The target is replication restart protein PriB from Neisseria meningitidis serogroup C.

Target sequence: MGFNNLVSLAALIEKVFPIRYTPAGISVLDIILKHESWQKENGQQCFVQLEIPARILGRQAEEWQYRQGVYVHVEGFLAQKSRRSLMPMLRIQNIKEYKG

Starting antibody Fv, numbered sequentially along each chain: VH: EVQLVESGGGLVQPGGSLRLSCAASGFTFSNFEMNWVRQAPGKGLEWVGEIRKKSKSYTTHYAESVKGRFTISRDDSKNSLYLQMNSLKTEDTAVYYCARLQEVSPGDSDKDGYGIPWGQGTTVTVSS VL: DIVMTQTPLSLSVTPGQPASISCKSSQSRYASMLDPYLNWVLQKPGQSPQRLIYEADNRDSGVPDRFSGSGSGTDFTLKISRVEAEDVGVYYCMQTAGLPTFGQGTKLEIK

A model of the two together, with the target as the first chain:
């Protein structure tokens, strides 16, 4: 199936977990993103809060591992955290510092 | 076959120094963070410290009990990990292991991991 | 530092009977992300430690299927469905979600 799975989110890097490595030596960084905003839903303003686990692979994992407390813009796709969990995880494809 | 072999243990007086080595084989040593873990006689396992890989500038972290006295280093060209222990105390008496602790499966559903070796350990005795 | 608390600290089991070891993390914030960093390690008498379970519920290569791990939040369990004589040793849970720390260990004996 060729369905899209794209998420764009501005968030705080609230928690950075220690970097890990695959057997092939690829860096894996897990973080918690915290998002707060006002959104329009059915014509009404609602305040939304979200904490979502996210994962960064490779060079970006190495670049961002010490950036807890930084506001970012992320793009990626959602997947289950694991096969045994219904909890979503954001698999980050692109991450950059949010400037406004 | 993945192997880790510690060496350099021995008897040392309080206040003395000792340097431990860990020789790695069977994997690409430079791709992994490495750890020292110790076990005092009759006691449980205690993490001592870690050293990251070259792309992380070989950053180190230490347990509070050894911070300032112990220094971890590595030589990727020799597939070797080192622990320099200074200002040794009797409570540093232990078997010291090198180990890989920070690993994850890269796949989605693969339940078979990889064997994570611990070395056989080297004994450090700090005694008058 | 994250404190890992194991219960019981000692366990004596008749061969063929089940055993269960509990491990609880002091880290309640972000507990939904603790399981990827939770490992079980066995040290058999006179041997170096060996990992049994990684990521809370995945068996390492060569580990018998009578060993299983589970857990959610801050609470994790190692179960042995039928204890055998070769299972004697000290079992540790260990976390790497922060600086690595071990539980106190659970000594498993055959009675």
């Amino acid at each position: 199936m060729g369905f899209n799975n794209l998420v764009s989110l501005a968030a705080l890097i609230e928690k950075v977990f220690p970097i890990r490595y695959t057997p092939a030596g690829i860096s894996v960084l897990d973080i918690i993103l915290k998002h707060e905003s006002w959104q329009k839903e059915n014509g009404q303003q609602c305040f939304v809060q979200l904490e979502i686990p996210a994962r960064i692979l490779g060079r970006q994992a190495e670049e961002w591992q010490y950036r807890q407390g930084v506001y970012v813009h992320v793009e990626g796709f959602l997947a289950q955290k694991s096969r045994r969990s219904l909890m979503p995880m954001l698999r980050i494809q692109n991450i950059k510092e949010y400037k406004g | 076959e993945v192997q880790l072999v510690e060496s350099g243990g021995g008897l040392v007086q309080p206040g003395g120094s000792l340097r431990l080595s860990c020789a790695a084989s069977g994997f690409t040593f430079s791709n992994f963070e490495m750890n020292w873990v110790r076990q005092a006689p009759g006691k449980g396992l205690e993490w001592v410290g870690e050293i990251r890989k070259k792309s992380k500038s070989y950053t180190t972290h230490y347990a509070e009990s050894v911070k300032g006295r112990f220094t971890i280093s590595r030589d990727d060209s020799k597939n070797s990990l080192y622990l320099q222990m200074n200002s040794l105390k009797t409570e540093d008496t232990a078997v010291y292991y090198c180990a890989r602790l920070q690993e994850v499966s890269p796949g989605d559903s693969d339940k078979d991991g990889y064997g994570i070796p611990w070395g056989q350990g080297t004994t450090v005795t700090v005694s008058s | 530092d994250i404190v890992m608390t194991q219960t019981p600290l000692s366990l004596s089991v008749t061969p063929g009977q089940p055993a269960s070891i509990s491990c609880k993390s002091s880290q309640s914030r972000y507990a939904s992300m603790l399981d990827p960093y939770l490992n079980w390690v066995l040290q058999k008498p006179g041997q170096s430690p060996q990992r049994l379970i990684y990521e809370a519920d995945n068996r390492d290569s060569g580990v018998p299927d009578r060993f299983s791990g589970s857990g959610s939040g801050t609470d994790f369990t190692l179960k042995i469905s039928r204890v055998e004589a070769e299972d004697v040793g000290v079992y540790y849970c260990m976390q790497t979600a922060g600086l690595p720390t071990f539980g106190q260990g659970t000594k498993l004996e055959i009675k």

All structures and binding effects described here are predictions, and none has been measured.

## Step 1

Q: With the starting design as the template, what do VH Q102A and S109E in CDR-H3 do together with VL D35I in CDR-L1?

A: Computed binding stays about level, so the template is unchanged. VH A102 still touches target R20 but lacks the backbone hydrogen bond to target Y21. VL I35 cannot keep the salt bridge to target K81, and VH 109 has no lasting partner either way. A new salt bridge from VH E33 to target R20 may offset these losses.

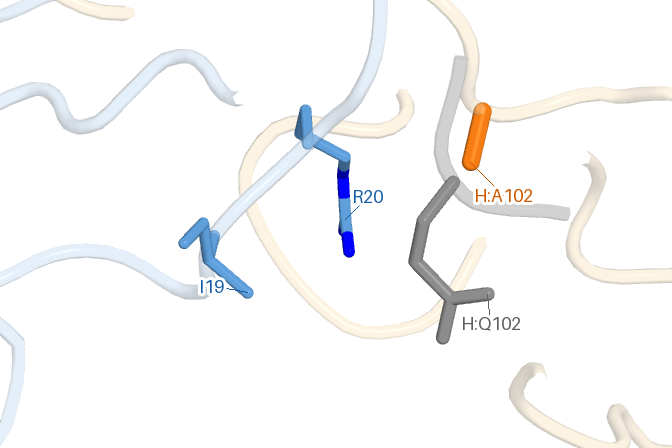
VH Q102A, with the old side chain gray, the new one orange and target I19 and R20 blue. Here and below, any dashes link polar atoms that lie close in one sampled model; the text goes by what most predictions agree on, which may be fewer bonds.

## Step 2

Q: What does VH S109D in CDR-H3 do alone?

A: It is expected to hurt and is dropped. The serine has no steady contact with PriB, and the variant cannot be placed reliably, so contacts do not explain the decline.

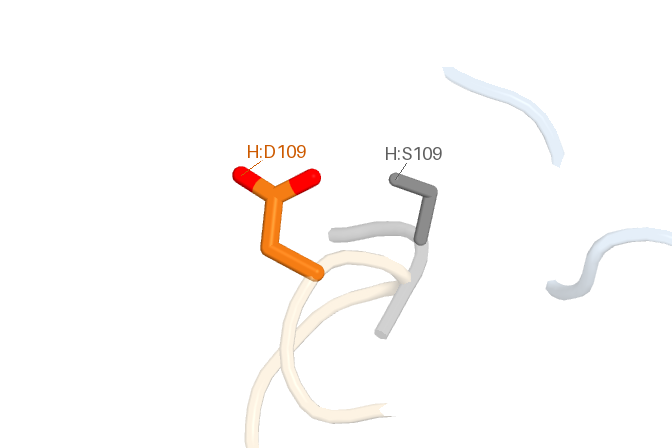
VH S109D, with the old binder laid onto the new pose.

## Step 3

Q: How about VH E33H in CDR-H1, VH K56N in CDR-H2 and VL A56G in CDR-L2?

A: The combination is expected to make little difference, and the template stays. VH H33 lies against target I19 and Y21, with a backbone hydrogen bond to the latter. VH N56 trades lysine's salt bridge with target E62 for a hydrogen bond to target Q65. Neither residue at VL 56 engages PriB steadily.

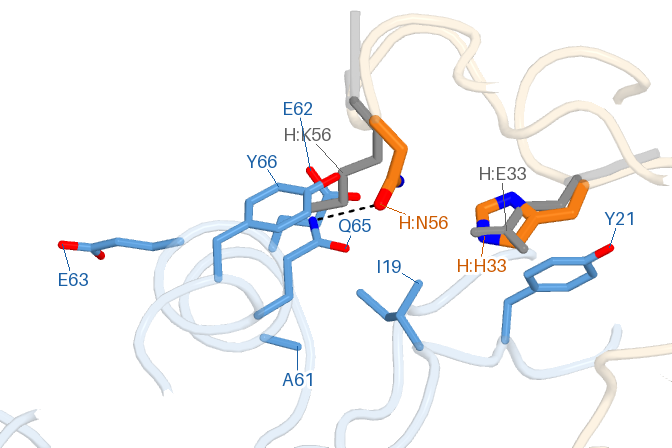
VH K56N and E33H, with target residues including I19, Y21, E62 and Q65.

## Step 4

Q: What follows from VL Y37V in CDR-L1?

A: Computed binding goes down sharply, and tyrosine stays. Its ring rests against target F17, R20 and D30, and it hydrogen-bonds to that aspartate. Valine is probably too short to fill this space and has no hydroxyl, although the variant's structure is too uncertain to confirm this explanation.

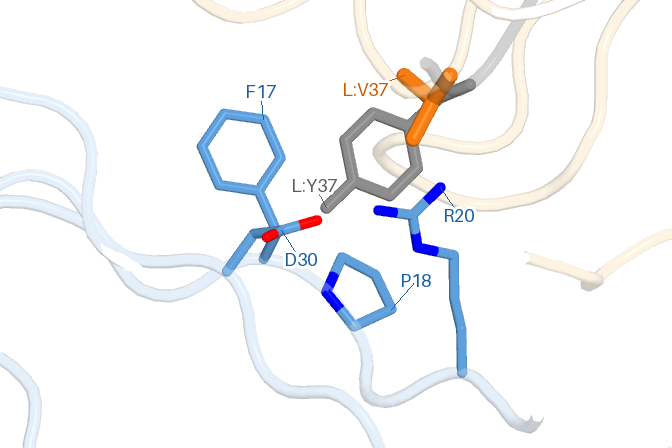
VL Y37V beside target F17, P18, R20 and D30.

## Step 5

Q: What happens with VH E33H by itself?

A: This variant is expected to be a stronger binder and becomes the template. Histidine keeps the contact with target Y21 but loses glutamate's hydrogen bond, while VH S55 and K56 lose their bonds to target E62. An imidazole may sit well against the tyrosine ring in this particular setting, but the contacts do not clearly explain the gain.

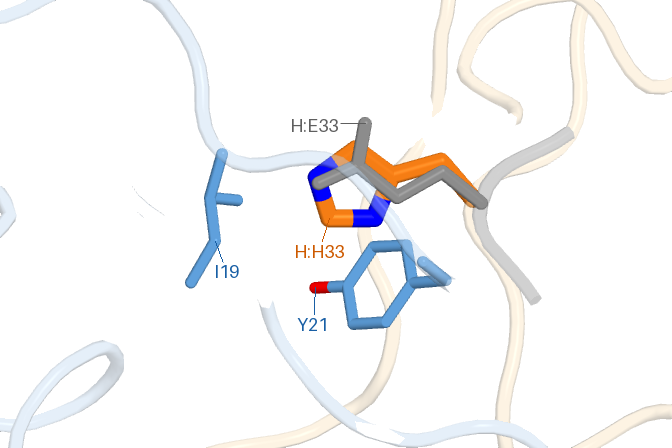
VH E33H beside target I19 and Y21.

## Step 6

Q: What if the reversal VH H33E is combined with VH K56N and, in CDR-L1, VL S32F?

A: Computed binding goes up greatly, and all three substitutions enter the template. Where serine touched only target M87, VL F32 covers target I32, P53 and M87 and adds a backbone hydrogen bond to target K81. A large nonpolar ring plausibly suits this hydrophobic patch. VH E33 regains its hydrogen bond to target Y21, while VH N56 bonds to target Q65 in place of a lysine that had lost steady contact. VH S55 also reconnects with target E62. No single substitution can be given the credit.

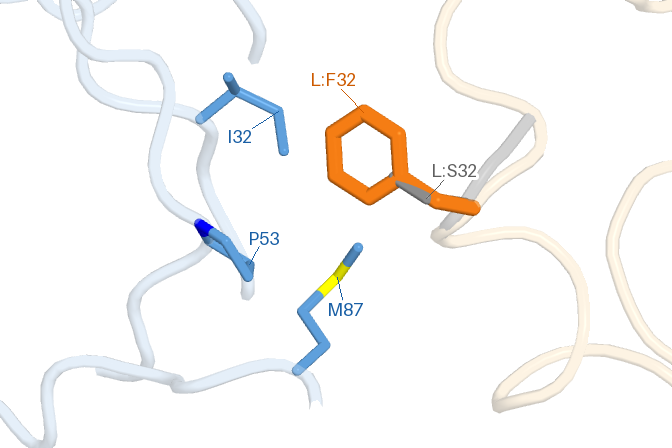
VL S32F with target I32, P53 and M87.

## Step 7

Q: How does the design respond to VH K53I in CDR-H2, plus VL F32Y and Y37M?

A: The set is expected to hurt and is not kept. VH I53 still meets target Y21 but loses the salt bridge to target E62. VL M37 keeps the tyrosine's neighbours without its hydrogen bond to target D30. VL Y32 holds the hydrophobic patch and adds a hydrogen bond to target E51. The lost polar interactions may outweigh the new ones, though the effects cannot be separated.

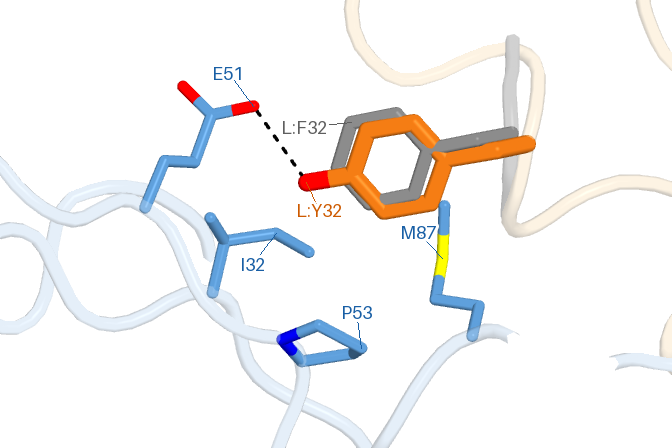
VL F32Y with target I32, E51, P53 and M87.

## Step 8

Q: What comes of VH R100Y in CDR-H3, VL E55Y in CDR-L2 and VL G98L in CDR-L3?

A: The result is expected to be a much weaker binder, so the template stands. VL Y55 gives up the salt bridge to target R20 and lies by target K81 and S82. The other two positions formerly just grazed PriB. Now VH Y100 bonds to the backbone of target Y21, and VL L98 contacts target F17 and R20. The whole binder shifts, and VH F32 loses target Y21 and G25, which suggests that the new contacts come at the cost of a better overall fit.

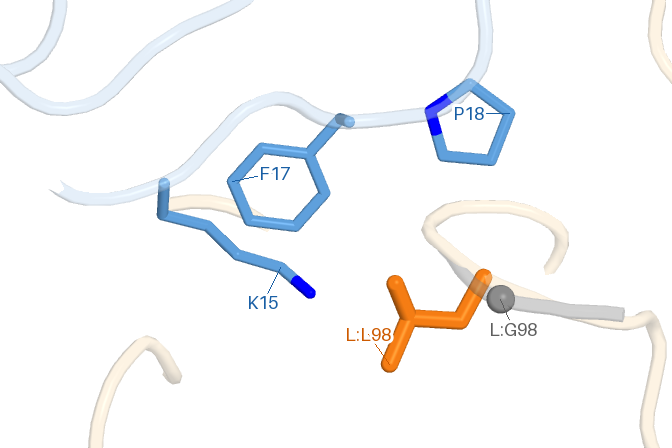
VL G98L near target K15, F17 and P18.

## Step 9

Q: What is the effect of VL E55Q alone?

A: Computed binding goes down, and glutamate is retained. Glutamine is similar in size but uncharged, and the salt bridge to target R20 gives way to a backbone hydrogen bond with target R84. A negative charge here probably matters, which also fits the result with tyrosine in step 8.

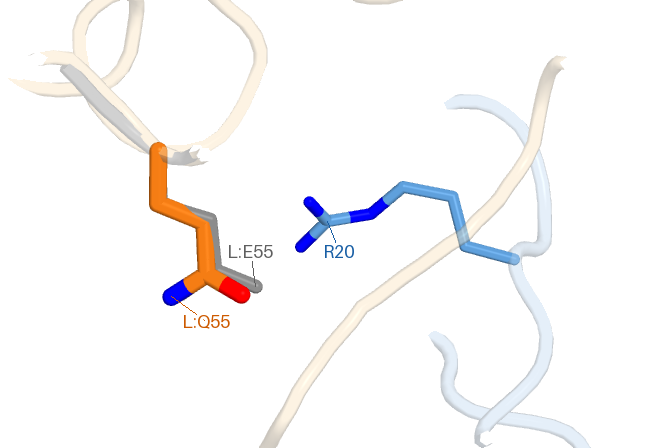
VL E55Q beside target R20.

## Step 10

Q: Where do VH E103D in CDR-H3 and VL P36A in CDR-L1 lead?

A: The pair is expected to help slightly and is carried into the template. Either acid at VH 103 only brushes target R20 and Y21, and VL A36 keeps proline's backbone hydrogen bond to target R20. The unchanged contacts leave this small gain unexplained.

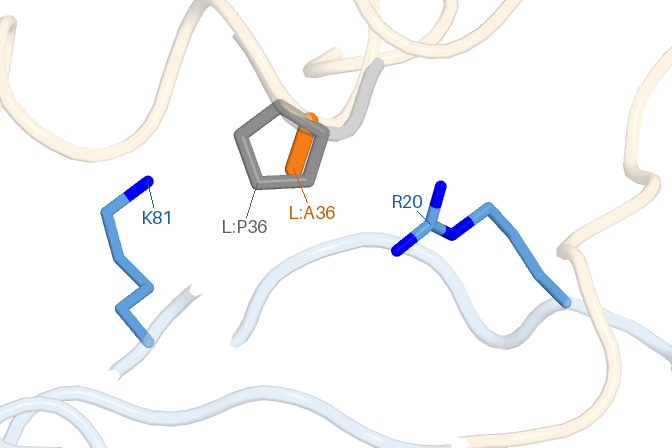
VL P36A with target R20 and K81.

## Step 11

Q: How does VH F32W in CDR-H1 fare?

A: It is expected to give a weaker binder and is set aside. Phenylalanine nestles against target Y21, P23 and G25, whereas tryptophan keeps only the first two. VH Q102 also loses its contact with target R20 and its backbone bond to target Y21. The larger ring may disturb the fit of CDR-H3.

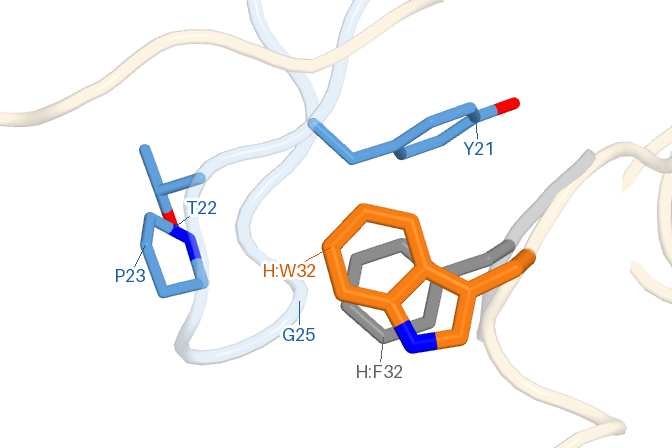
VH F32W with target Y21, T22, P23 and G25.

## Step 12

Q: What does VH E33H do on the current template?

A: Computed binding goes down steeply, so glutamate stays. Histidine touches target I19 and Y21 and still hydrogen-bonds to the tyrosine. Elsewhere, VH F32 loses target G25, VH Q102 loses target R20, and VL M33 loses target I32. The same substitution was predicted to help in step 5, so its effect appears to depend on the rest of the binder, which now differs at four positions.

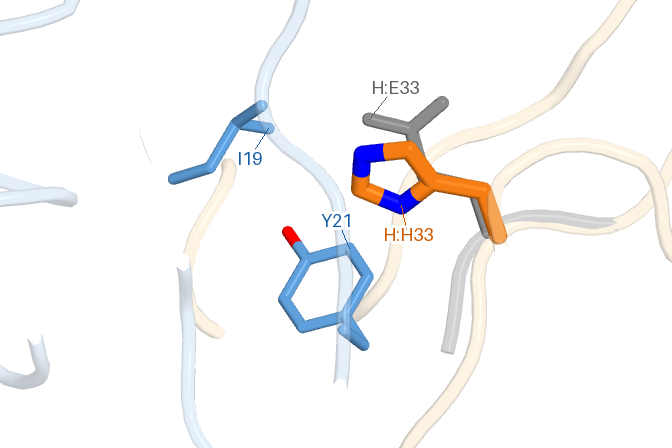
VH E33H with target I19 and Y21.

## Step 13

Q: And VH S55Y in CDR-H2?

A: Computed binding hardly moves, and the template keeps serine. A hydrogen bond to target E62 is replaced by a ring lying along target E62 and E63, while VH N56 picks up a bond to target E62. The exchange seems roughly even.

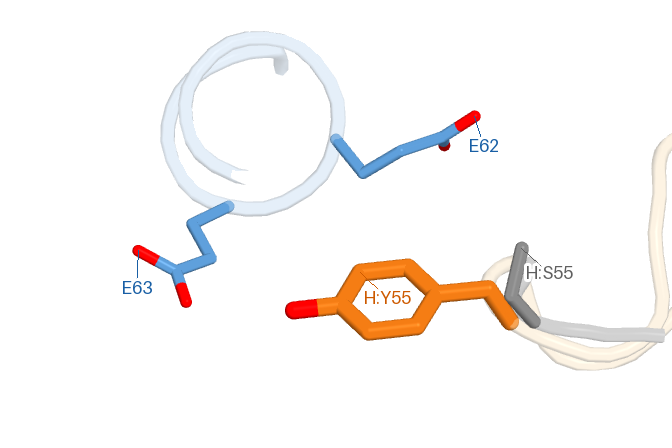
VH S55Y beside target E62 and E63.

## Step 14

Q: What results from VL M33W in CDR-L1?

A: It is expected to hurt badly and is not adopted. Methionine sits among target F17, D30, I32, P53 and M89. Tryptophan keeps these neighbours, adds target K81 and bonds to the backbone of target I31. However, VL Y30 loses its hydrogen bond to target E14, and VL D57 its salt bridge to target R84. The rigid indole may displace nearby loops where flexible methionine fits, so extra local contacts can mislead.

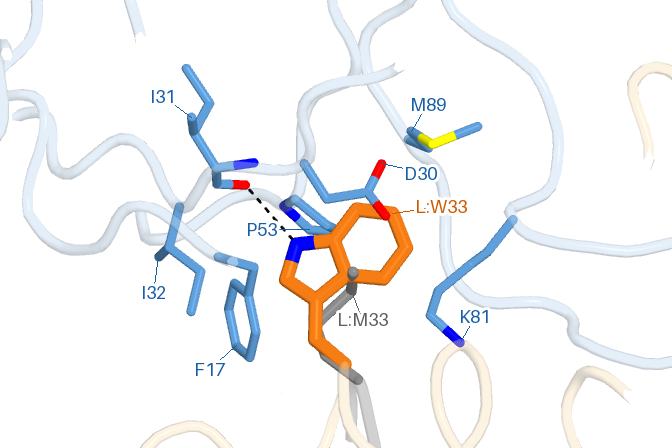
VL M33W among target F17, D30, I31, I32, P53, K81 and M89.

## The resulting design

The best design overall is the template from step 10, which carries VH K56N and E103D with VL S32F and P36A. It is expected to be a far stronger binder than the start, and its interface is modelled with confidence.

Final sequence: VH: EVQLVESGGGLVQPGGSLRLSCAASGFTFSNFEMNWVRQAPGKGLEWVGEIRKKSNSYTTHYAESVKGRFTISRDDSKNSLYLQMNSLKTEDTAVYYCARLQDVSPGDSDKDGYGIPWGQGTTVTVSS VL: DIVMTQTPLSLSVTPGQPASISCKSSQSRYAFMLDAYLNWVLQKPGQSPQRLIYEADNRDSGVPDRFSGSGSGTDFTLKISRVEAEDVGVYYCMQTAGLPTFGQGTKLEIK

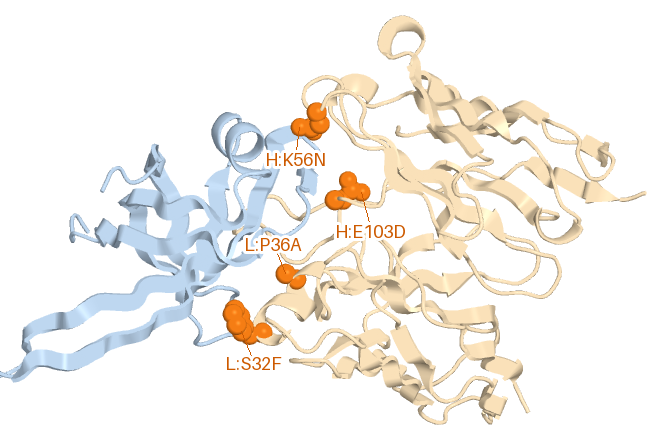
The final complex, with PriB pale blue, the binder pale orange and side chains that differ from the start as orange spheres.

The predictions favor nonpolar side chains of suitable size against target I32, P53, M87 and M89: phenylalanine at VL 32, although it is never tested alone, and flexible methionine at VL 33. They favor tyrosine at VL 37, which offers a ring to target F17 and a hydrogen bond to target D30, and an acid at VL 55 facing target R20.

Along target R20 to P23, the preferred models have backbone pairing from VH Q102 and V104, phenylalanine at VH 32 and, in this background, glutamate at VH 33. Salt bridges from VH K53 to target E62 and from VL D35 to target K81 also persist, though their individual worth is untested. VH 55 tolerates either serine or tyrosine.

The predictions disfavor tryptophan at VH 32 or VL 33, valine at VL 37, loss of the charge at VL 55, aspartate at VH 109 and, in the final background, histidine at VH 33.